# Designing a nanobody against a Streptomyces rochei response regulator

The target is a response regulator transcription factor from Streptomyces rochei, possibly just one domain of it.

Target sequence: MRNPSVPGQPLTPGQLAALRLAASGYTSRQIAARLGNTTESGVHLRLKEATVRLGARSRTHAVVIALRRRIIRFDDIEPATEPTPAEEGRADRAYWTTRYDA

Starting nanobody, numbered sequentially along the chain: EVQLVESGGGLVQAGGSLRLSCVASGITISDYAMAWYRQPPGNERDWVATIFIDGTYYADSVKGRFTVSRDNAKNTLYLQMNSLEPEDTATYYCWDWYNQIWGQGTLVTVSS

Predicted complex (target, then binder):
């Protein structure tokens, strides 16, 4: 018999893995593909349950709470994607990026 | 290396109290989410309590009887167990949410 998820209950390994990938910006479909042994709907359930166990109001809030509580760490999150020429605003990119990129 | 060492278990009469300790090394427990679990004889581990930097949470079965706390100076997590019942008989483990590691456990036996 399955007990319902409650706030403060630790995340299962599957919930934690899904949350880490969600924190790296993957959609539930992408997470399911990367995990390999679950479906998009299975990922939705894991993230919904993780959100409840973290006491969060939304998936976005769950990620922030998990980072604040050190359940996941910033160093575990995949970095921002490398810029592409289109993403860098090429026409005035030198002015923009030079002045605001360190 | 992270290590968690539980102690303070023993035999206690129903209605009695015990305080369990979990000494941590390799992490600073004030920075981490920590939990207590228990494993009754012949059963799976059950969640008991969690302490975060911003609050504490308890399983319904122990709420009002158990209190989780920590002493940052000793890098130690505590579980104060009051009004113990035979159903509380189990090996108790502390748990580190991030590293997902267990201690060795400490046995609590509550007699009728």
């Amino acid at each position: 018999m399955r007990n319902p998820s409650v706030p403060g209950q630790p995340l299962t390994p599957g919930q934690l893995a899904a949350l880490r990938l969600a924190a790296s910006g993957y959609t539930s479909r992408q997470i399911a593909a990367r995990l390999g042994n679950t479906t998009e709907s299975g990922v939705h359930l894991r993230l919904k349950e993780a959100t409840v166990r973290l006491g969060a109001r939304s998936r976005t809030h769950a990620v922030v709470i998990a980072l604040r509580r050190r359940i996941i760490r910033f160093d575990d999150i995949e970095p921002a994607t490398e810029p592409t020429p289109a993403e860098e605003g090429r026409a005035d990119r030198a002015y923009w990026t030079t002045r605001y990129d360190a | 290396e992270v290590q968690l060492v539980e102690s303070g278990g023993g035999l206690v009469q129903a209605g009695g109290s015990l305080r369990l300790s979990c000494v941590a090394s390799g992490i600073t427990i004030s920075d981490y989410a920590m939990a207590w679990y228990r494993q009754p004889p012949g059963n799976e581990r059950d969640w008991v309590a969690t302490i975060f930097i911003d609050g504490t949470y308890y399983a319904d079965s122990v709420k009002g009887r158990f209190t989780v706390s920590r002493d940052n100076a000793k890098n130690t997590l505590y579980l104060q167990m009051n009004s113990l019942e035979p159903e509380d008989t189990a090996t108790y483990y502390c748990w580190d949410w991030y590293n997902q590691i267990w201690g060795q456990g400490t046995l609590v036996t509550v007699s009728s």

All structures and binding effects here are computed estimates that would have to be confirmed by experiment.

## 1. Tyr57 to Trp

Changing Tyr57 to Trp in CDR2 was predicted to be harmful. Either ring lay against the target's Pro7 and Gly8, so the extra bulk reached nothing new, while the binder's Trp97 lost touch with Gly8. The starting design remained the parent sequence.

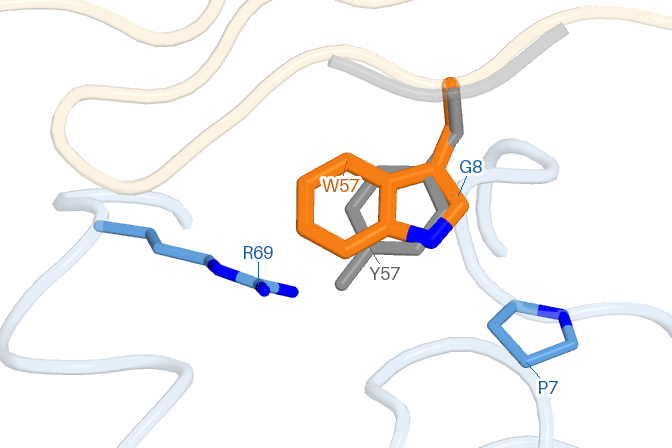
Tyr57 to Trp, with the old side chain gray, the new one orange, and target residues Pro7, Gly8 and Arg69 blue. Only one of the repeated predictions is pictured each time, with dashes for its possible hydrogen bonds; only those that persist from model to model count as bonds in the text.

## 2. Asn99 to Ser

With Asn99 to Ser in CDR3, predicted affinity increased, and this candidate became the parent sequence. Neither side chain touched the target consistently, but the binder's neighboring Gln100 gained contact with target Pro13. The benefit may have come indirectly, through the shape of the loop.

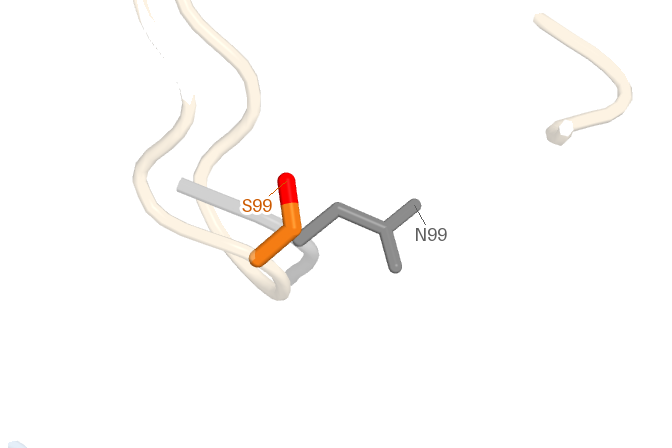
Asn99 to Ser, with no target residue close enough to be drawn.

## 3. Tyr32 to Arg and Trp97 to Leu

Together, Tyr32 to Arg in CDR1 and Trp97 to Leu in CDR3 were predicted to boost binding, and both were kept. The smaller leucine retained nonpolar contact with target Pro10 and Ile71 but let go of Gly8 and Gln9. Tyr32 had touched target Arg70 and hydrogen-bonded to Arg73, whereas Arg32 simply placed a like charge near Arg73.

Those changes hardly explain a gain. A new hydrogen bond from the binder's Tyr57 to target Arg69 may have helped, although Gln100 lost one to the backbone of target Leu11.

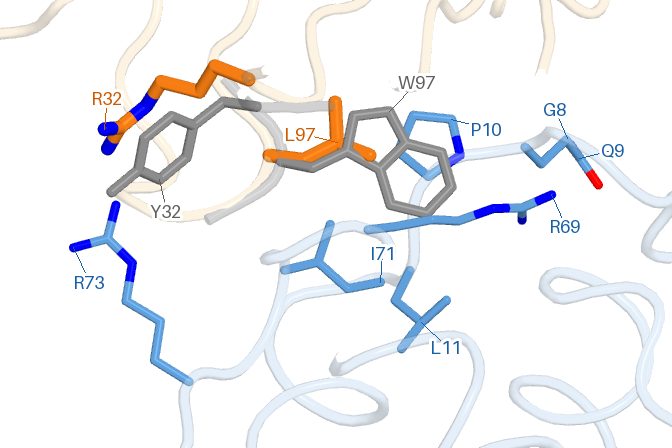
Trp97 to Leu and Tyr32 to Arg, with target residues including Pro10, Ile71 and Arg73.

## 4. Thr50 to Val and Phe52 to Tyr

The candidate with Thr50 to Val and Phe52 to Tyr, both in CDR2, ranked higher and became the parent sequence. Valine gave up threonine's hydrogen bond to the backbone of target Gly8 and settled against Pro10. Tyr52 now supplied a bond to that backbone while preserving the ring's contact with target Arg69. The pair plausibly combined a polar anchor with added nonpolar contact, though neither substitution was tested alone.

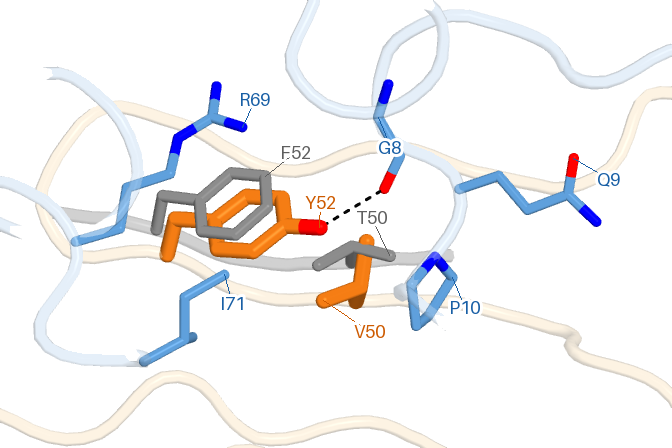
Phe52 to Tyr and Thr50 to Val, near target Gly8, Pro10 and Arg69.

## 5. Tyr52 to Ser and Tyr98 to His

Pairing Tyr52 to Ser with Tyr98 to His in CDR3 was predicted to weaken binding sharply, and both were discarded. Serine still touched target Arg69 but lost Gly8 and its hydrogen bond. Histidine preserved much of what Tyr98 did, contacting target Ile71 and Arg73 and bonding to Asp76. This suggests, without proving it, that position 52 was the costlier change.

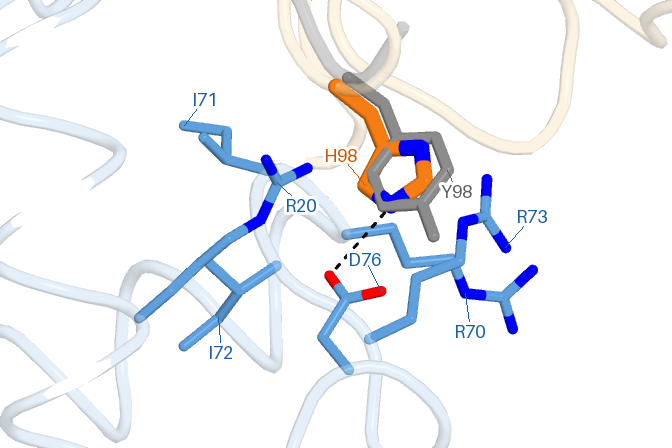
Tyr98 to His, near target Arg20, Ile71, Arg73 and Asp76.

## 6. Val50 to Ser and Tyr98 to Ile

The combination of Val50 to Ser and Tyr98 to Ile was predicted to be harmless but no improvement, so the parent sequence stayed. Ile98 only grazed target Arg70 and Ile71, losing the hydrogen bonds to Arg20 and Asp76. Ser50 traded contact with target Pro10 for a bond to the Gly8 backbone, and the binder's Trp47 regained target Val6 and Gly8. Gains on one side may have offset losses on the other.

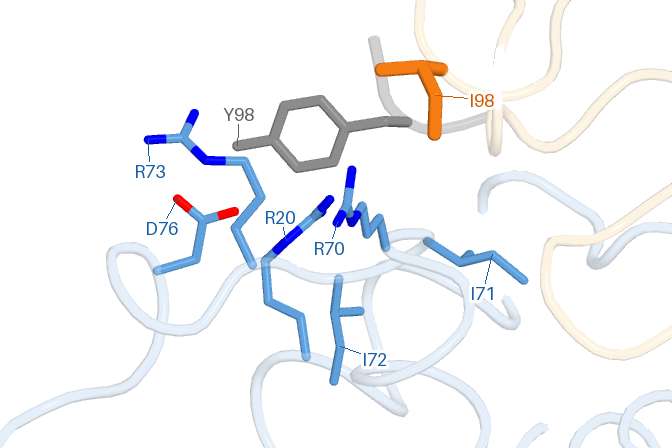
Tyr98 to Ile, near target Arg20, Arg70, Ile71 and Asp76.

## 7. Tyr52 to Glu and Gln100 to Tyr

Predicted affinity decreased steeply with Tyr52 to Glu and Gln100 to Tyr, and neither was retained. In the parent sequence, these residues met the target's Gly8 and Arg69, and its helical Pro13 and Leu16, respectively. The candidate could not be placed reliably on the target, leaving the cause unresolved.

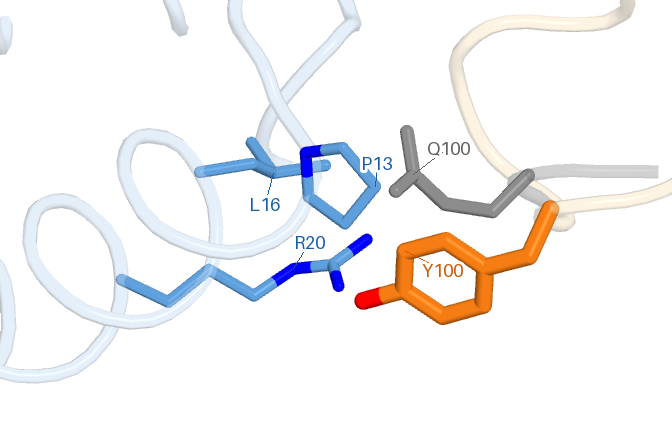
Gln100 to Tyr laid onto the earlier design's pose, beside target Pro13, Leu16 and Arg20.

## 8. Arg32 to Trp and Asp54 to Tyr

Arg32 to Trp with Asp54 to Tyr in CDR2 ranked far lower and was dropped. Trp32 removed the like-charge pairing and rested against target Arg70 and Arg73. Tyr54 touched target Arg68 but gave up aspartate's salt bridge to Arg69. On such an arginine-rich surface, losing the negative charge is a plausible cause, although it was not isolated.

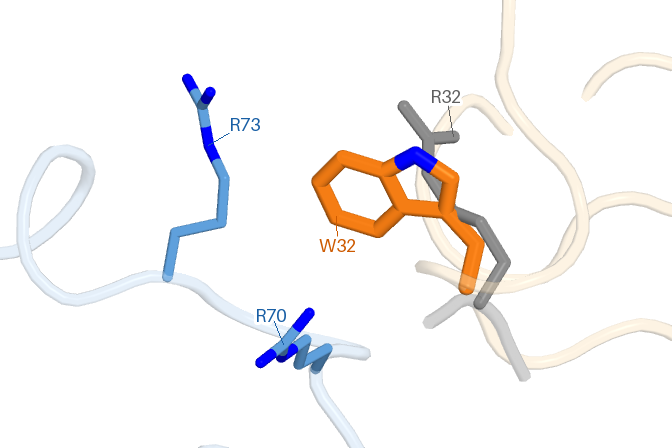
Arg32 to Trp, beside target Arg70 and Arg73.

## 9. Tyr52 to Gln and Leu97 to Phe

Introducing Tyr52 to Gln and Leu97 to Phe was predicted to diminish binding greatly, so the parent sequence stood. No dependable binding arrangement emerged. Glutamine may be a poor stand-in for the ring beside target Gly8 and Arg69. Bulk near target Pro10 and Ile71 is a less convincing explanation, since the larger Trp97 had fitted there.

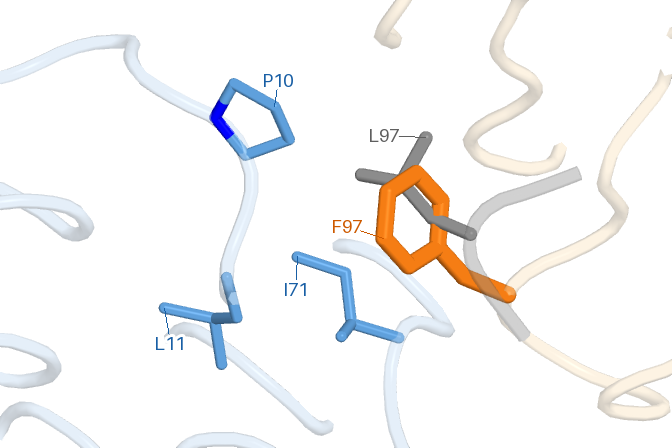
Leu97 to Phe, near target Pro10, Leu11 and Ile71.

## 10. Tyr98 to Ile

On its own, Tyr98 to Ile ranked lower and was not kept. The branched side chain merely brushed target Arg70, Ile71 and Arg73. Gone were the hydrogen bond to target Asp76 and the bond from the binder's backbone to Arg20. This result suggests that Ser50 had compensated in candidate 6.

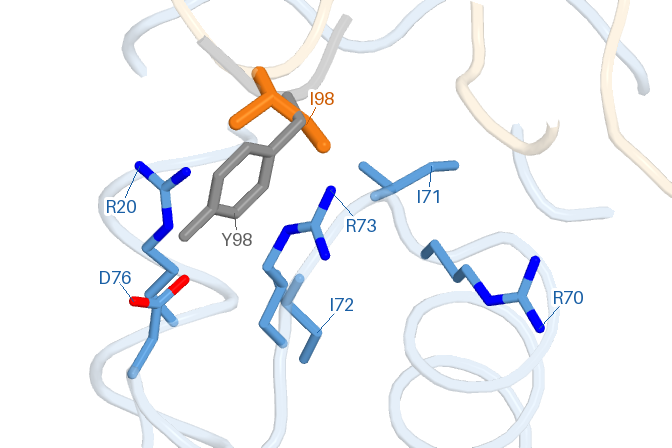
Tyr98 to Ile, with target residues including Arg20, Ile71, Arg73 and Asp76.

## 11. Tyr52 to Arg and Tyr98 to Phe

Tyr52 to Arg plus Tyr98 to Phe was predicted to be very harmful, and both were set aside. The model was too uncertain to assign contacts. In principle, Arg52 could repel target Arg69, while phenylalanine lacks the hydroxyl suited to bonding with target Asp76.

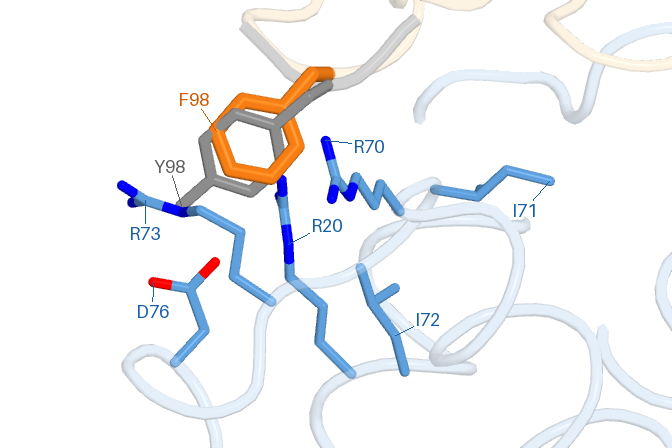
Tyr98 to Phe, near target Ile71, Arg73 and Asp76.

## 12. Tyr98 to Ser

Predicted affinity decreased with Tyr98 to Ser, leaving the parent sequence unchanged. Serine kept the backbone bond to target Arg20 and contact with Arg73, but lost Ile71 and Asp76. The binder's Asp31 also switched its salt bridge from target Arg70 to Arg73. A hydroxyl alone seemed insufficient without the ring's reach and surface.

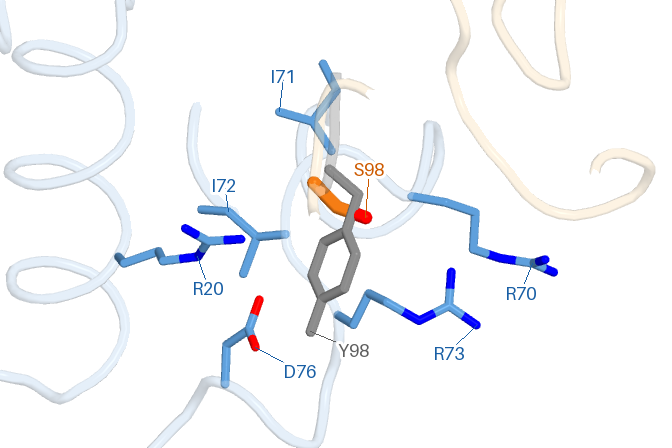
Tyr98 to Ser, near target Arg20, Ile71, Arg73 and Asp76.

## 13. Ala33 to Glu

The CDR1 substitution Ala33 to Glu was predicted to weaken binding and was not adopted. Alanine had sat at the fringe of target Arg69 and Ile71. Glutamate leaned against Arg69 without forming a salt bridge, so it may have shed water without earning a compensating charge pair.

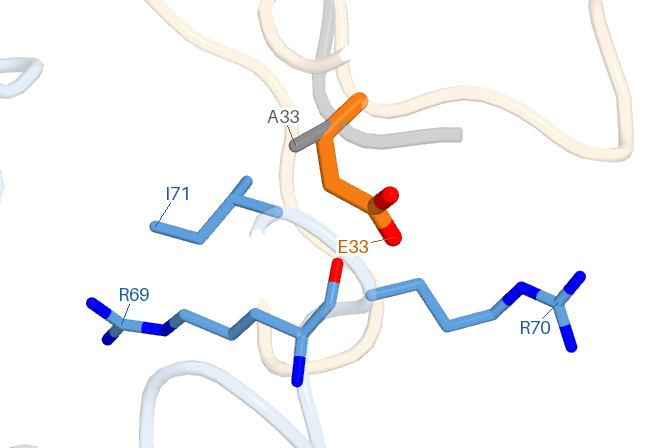
Ala33 to Glu, near target Arg69, Arg70 and Ile71.

## 14. Tyr57 to Arg

With Tyr57 to Arg, the candidate ranked much lower and was discarded. Arginine still touched target Gly8 but lost Pro7 and the hydrogen bond to Arg69, whose positive charge it may also have repelled. Considering the tryptophan result too, this site appeared to prefer tyrosine's particular shape and hydroxyl.

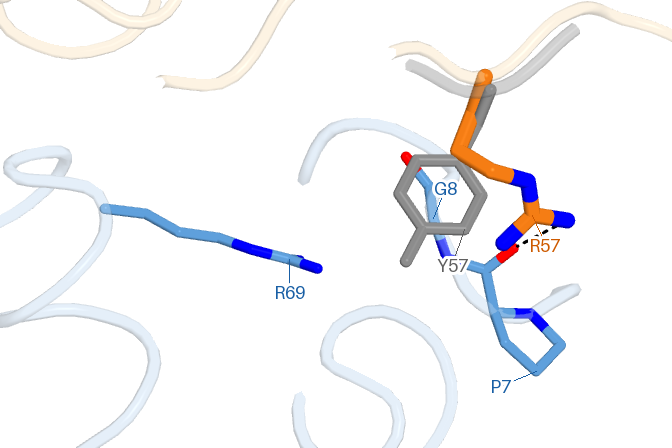
Tyr57 to Arg, beside target Pro7, Gly8 and Arg69.

## 15. Tyr52 to Leu and Tyr57 to Glu

A large drop in predicted affinity followed Tyr52 to Leu and Tyr57 to Glu, so neither went forward. The candidate had no trustworthy docked position. It lacked both CDR2 rings that had met target Gly8 and Arg69, which may have left that patch poorly supported.

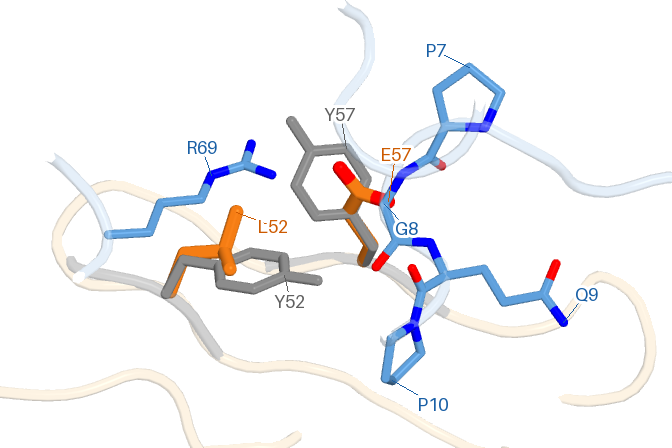
Tyr57 to Glu and Tyr52 to Leu laid onto the earlier design's pose, near target Pro7, Gly8 and Arg69.

## 16. Tyr52 to Asp and Tyr98 to Arg

Tyr52 to Asp and Tyr98 to Arg were jointly predicted to diminish binding severely and were rejected. Again, the placement was too uncertain to interpret. The tyrosines had hydrogen-bonded to target Gly8 and Asp76, and apparently the new charges could not make up for them, despite oppositely charged target residues nearby.

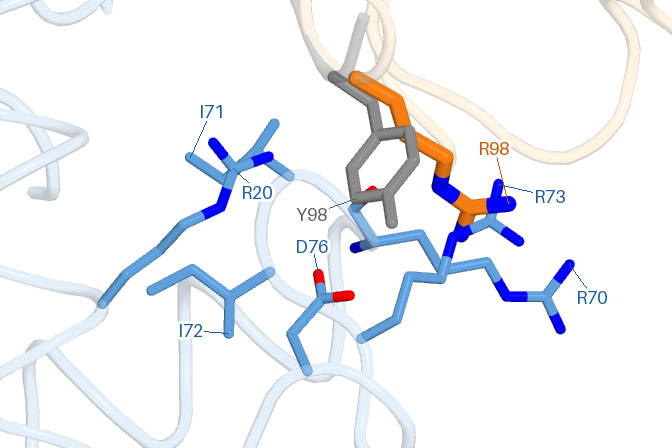
Tyr98 to Arg laid onto the earlier design's pose, near target Arg20, Arg73 and Asp76.

## What the predictions favor

Candidate 4 was the best design overall, ranking far higher than the start, with a confidently predicted interface. It carried Tyr32 to Arg, Thr50 to Val, Phe52 to Tyr, Trp97 to Leu and Asn99 to Ser.

Final sequence: EVQLVESGGGLVQAGGSLRLSCVASGITISDRAMAWYRQPPGNERDWVAVIYIDGTYYADSVKGRFTVSRDNAKNTLYLQMNSLEPEDTATYYCWDLYSQIWGQGTLVTVSS

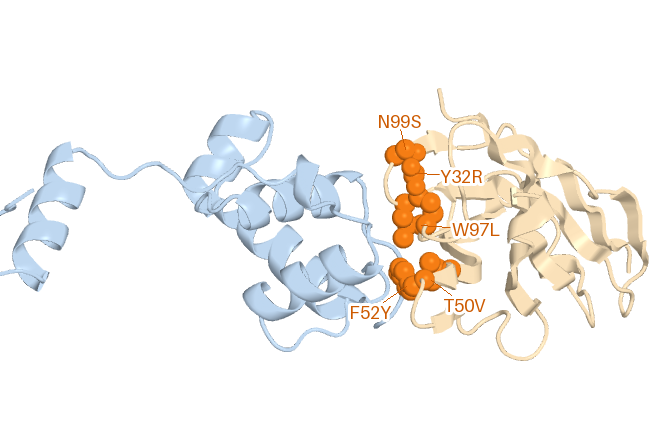
The final complex, with the target pale blue, the binder pale orange, and side chains that differ from the start as orange spheres.

The predictions favor three binder tyrosines that combine ring contact with hydrogen bonding: Tyr52 at target Gly8 and Arg69, Tyr57 at Pro7, Gly8 and Arg69, and Tyr98 at Ile71, Arg73 and Asp76. Every candidate without an aromatic residue at 52 ranked far lower, although each carried a second substitution.

In the best model, the binder's Tyr37, Trp47, Val50 and Leu97 surrounded target Pro10 with nonpolar surface, though serine also appeared workable at 50. Binder Asp31 and Asp54 paired with target Arg70 and Arg69, Gln100 met target Pro13 and Leu16, and serine was preferred to asparagine at 99.

The predictions argue against replacing those three tyrosines, especially with charged residues, and against adding acids merely because arginines are close. On this target, charge seemed useful where it could form a well-placed salt bridge.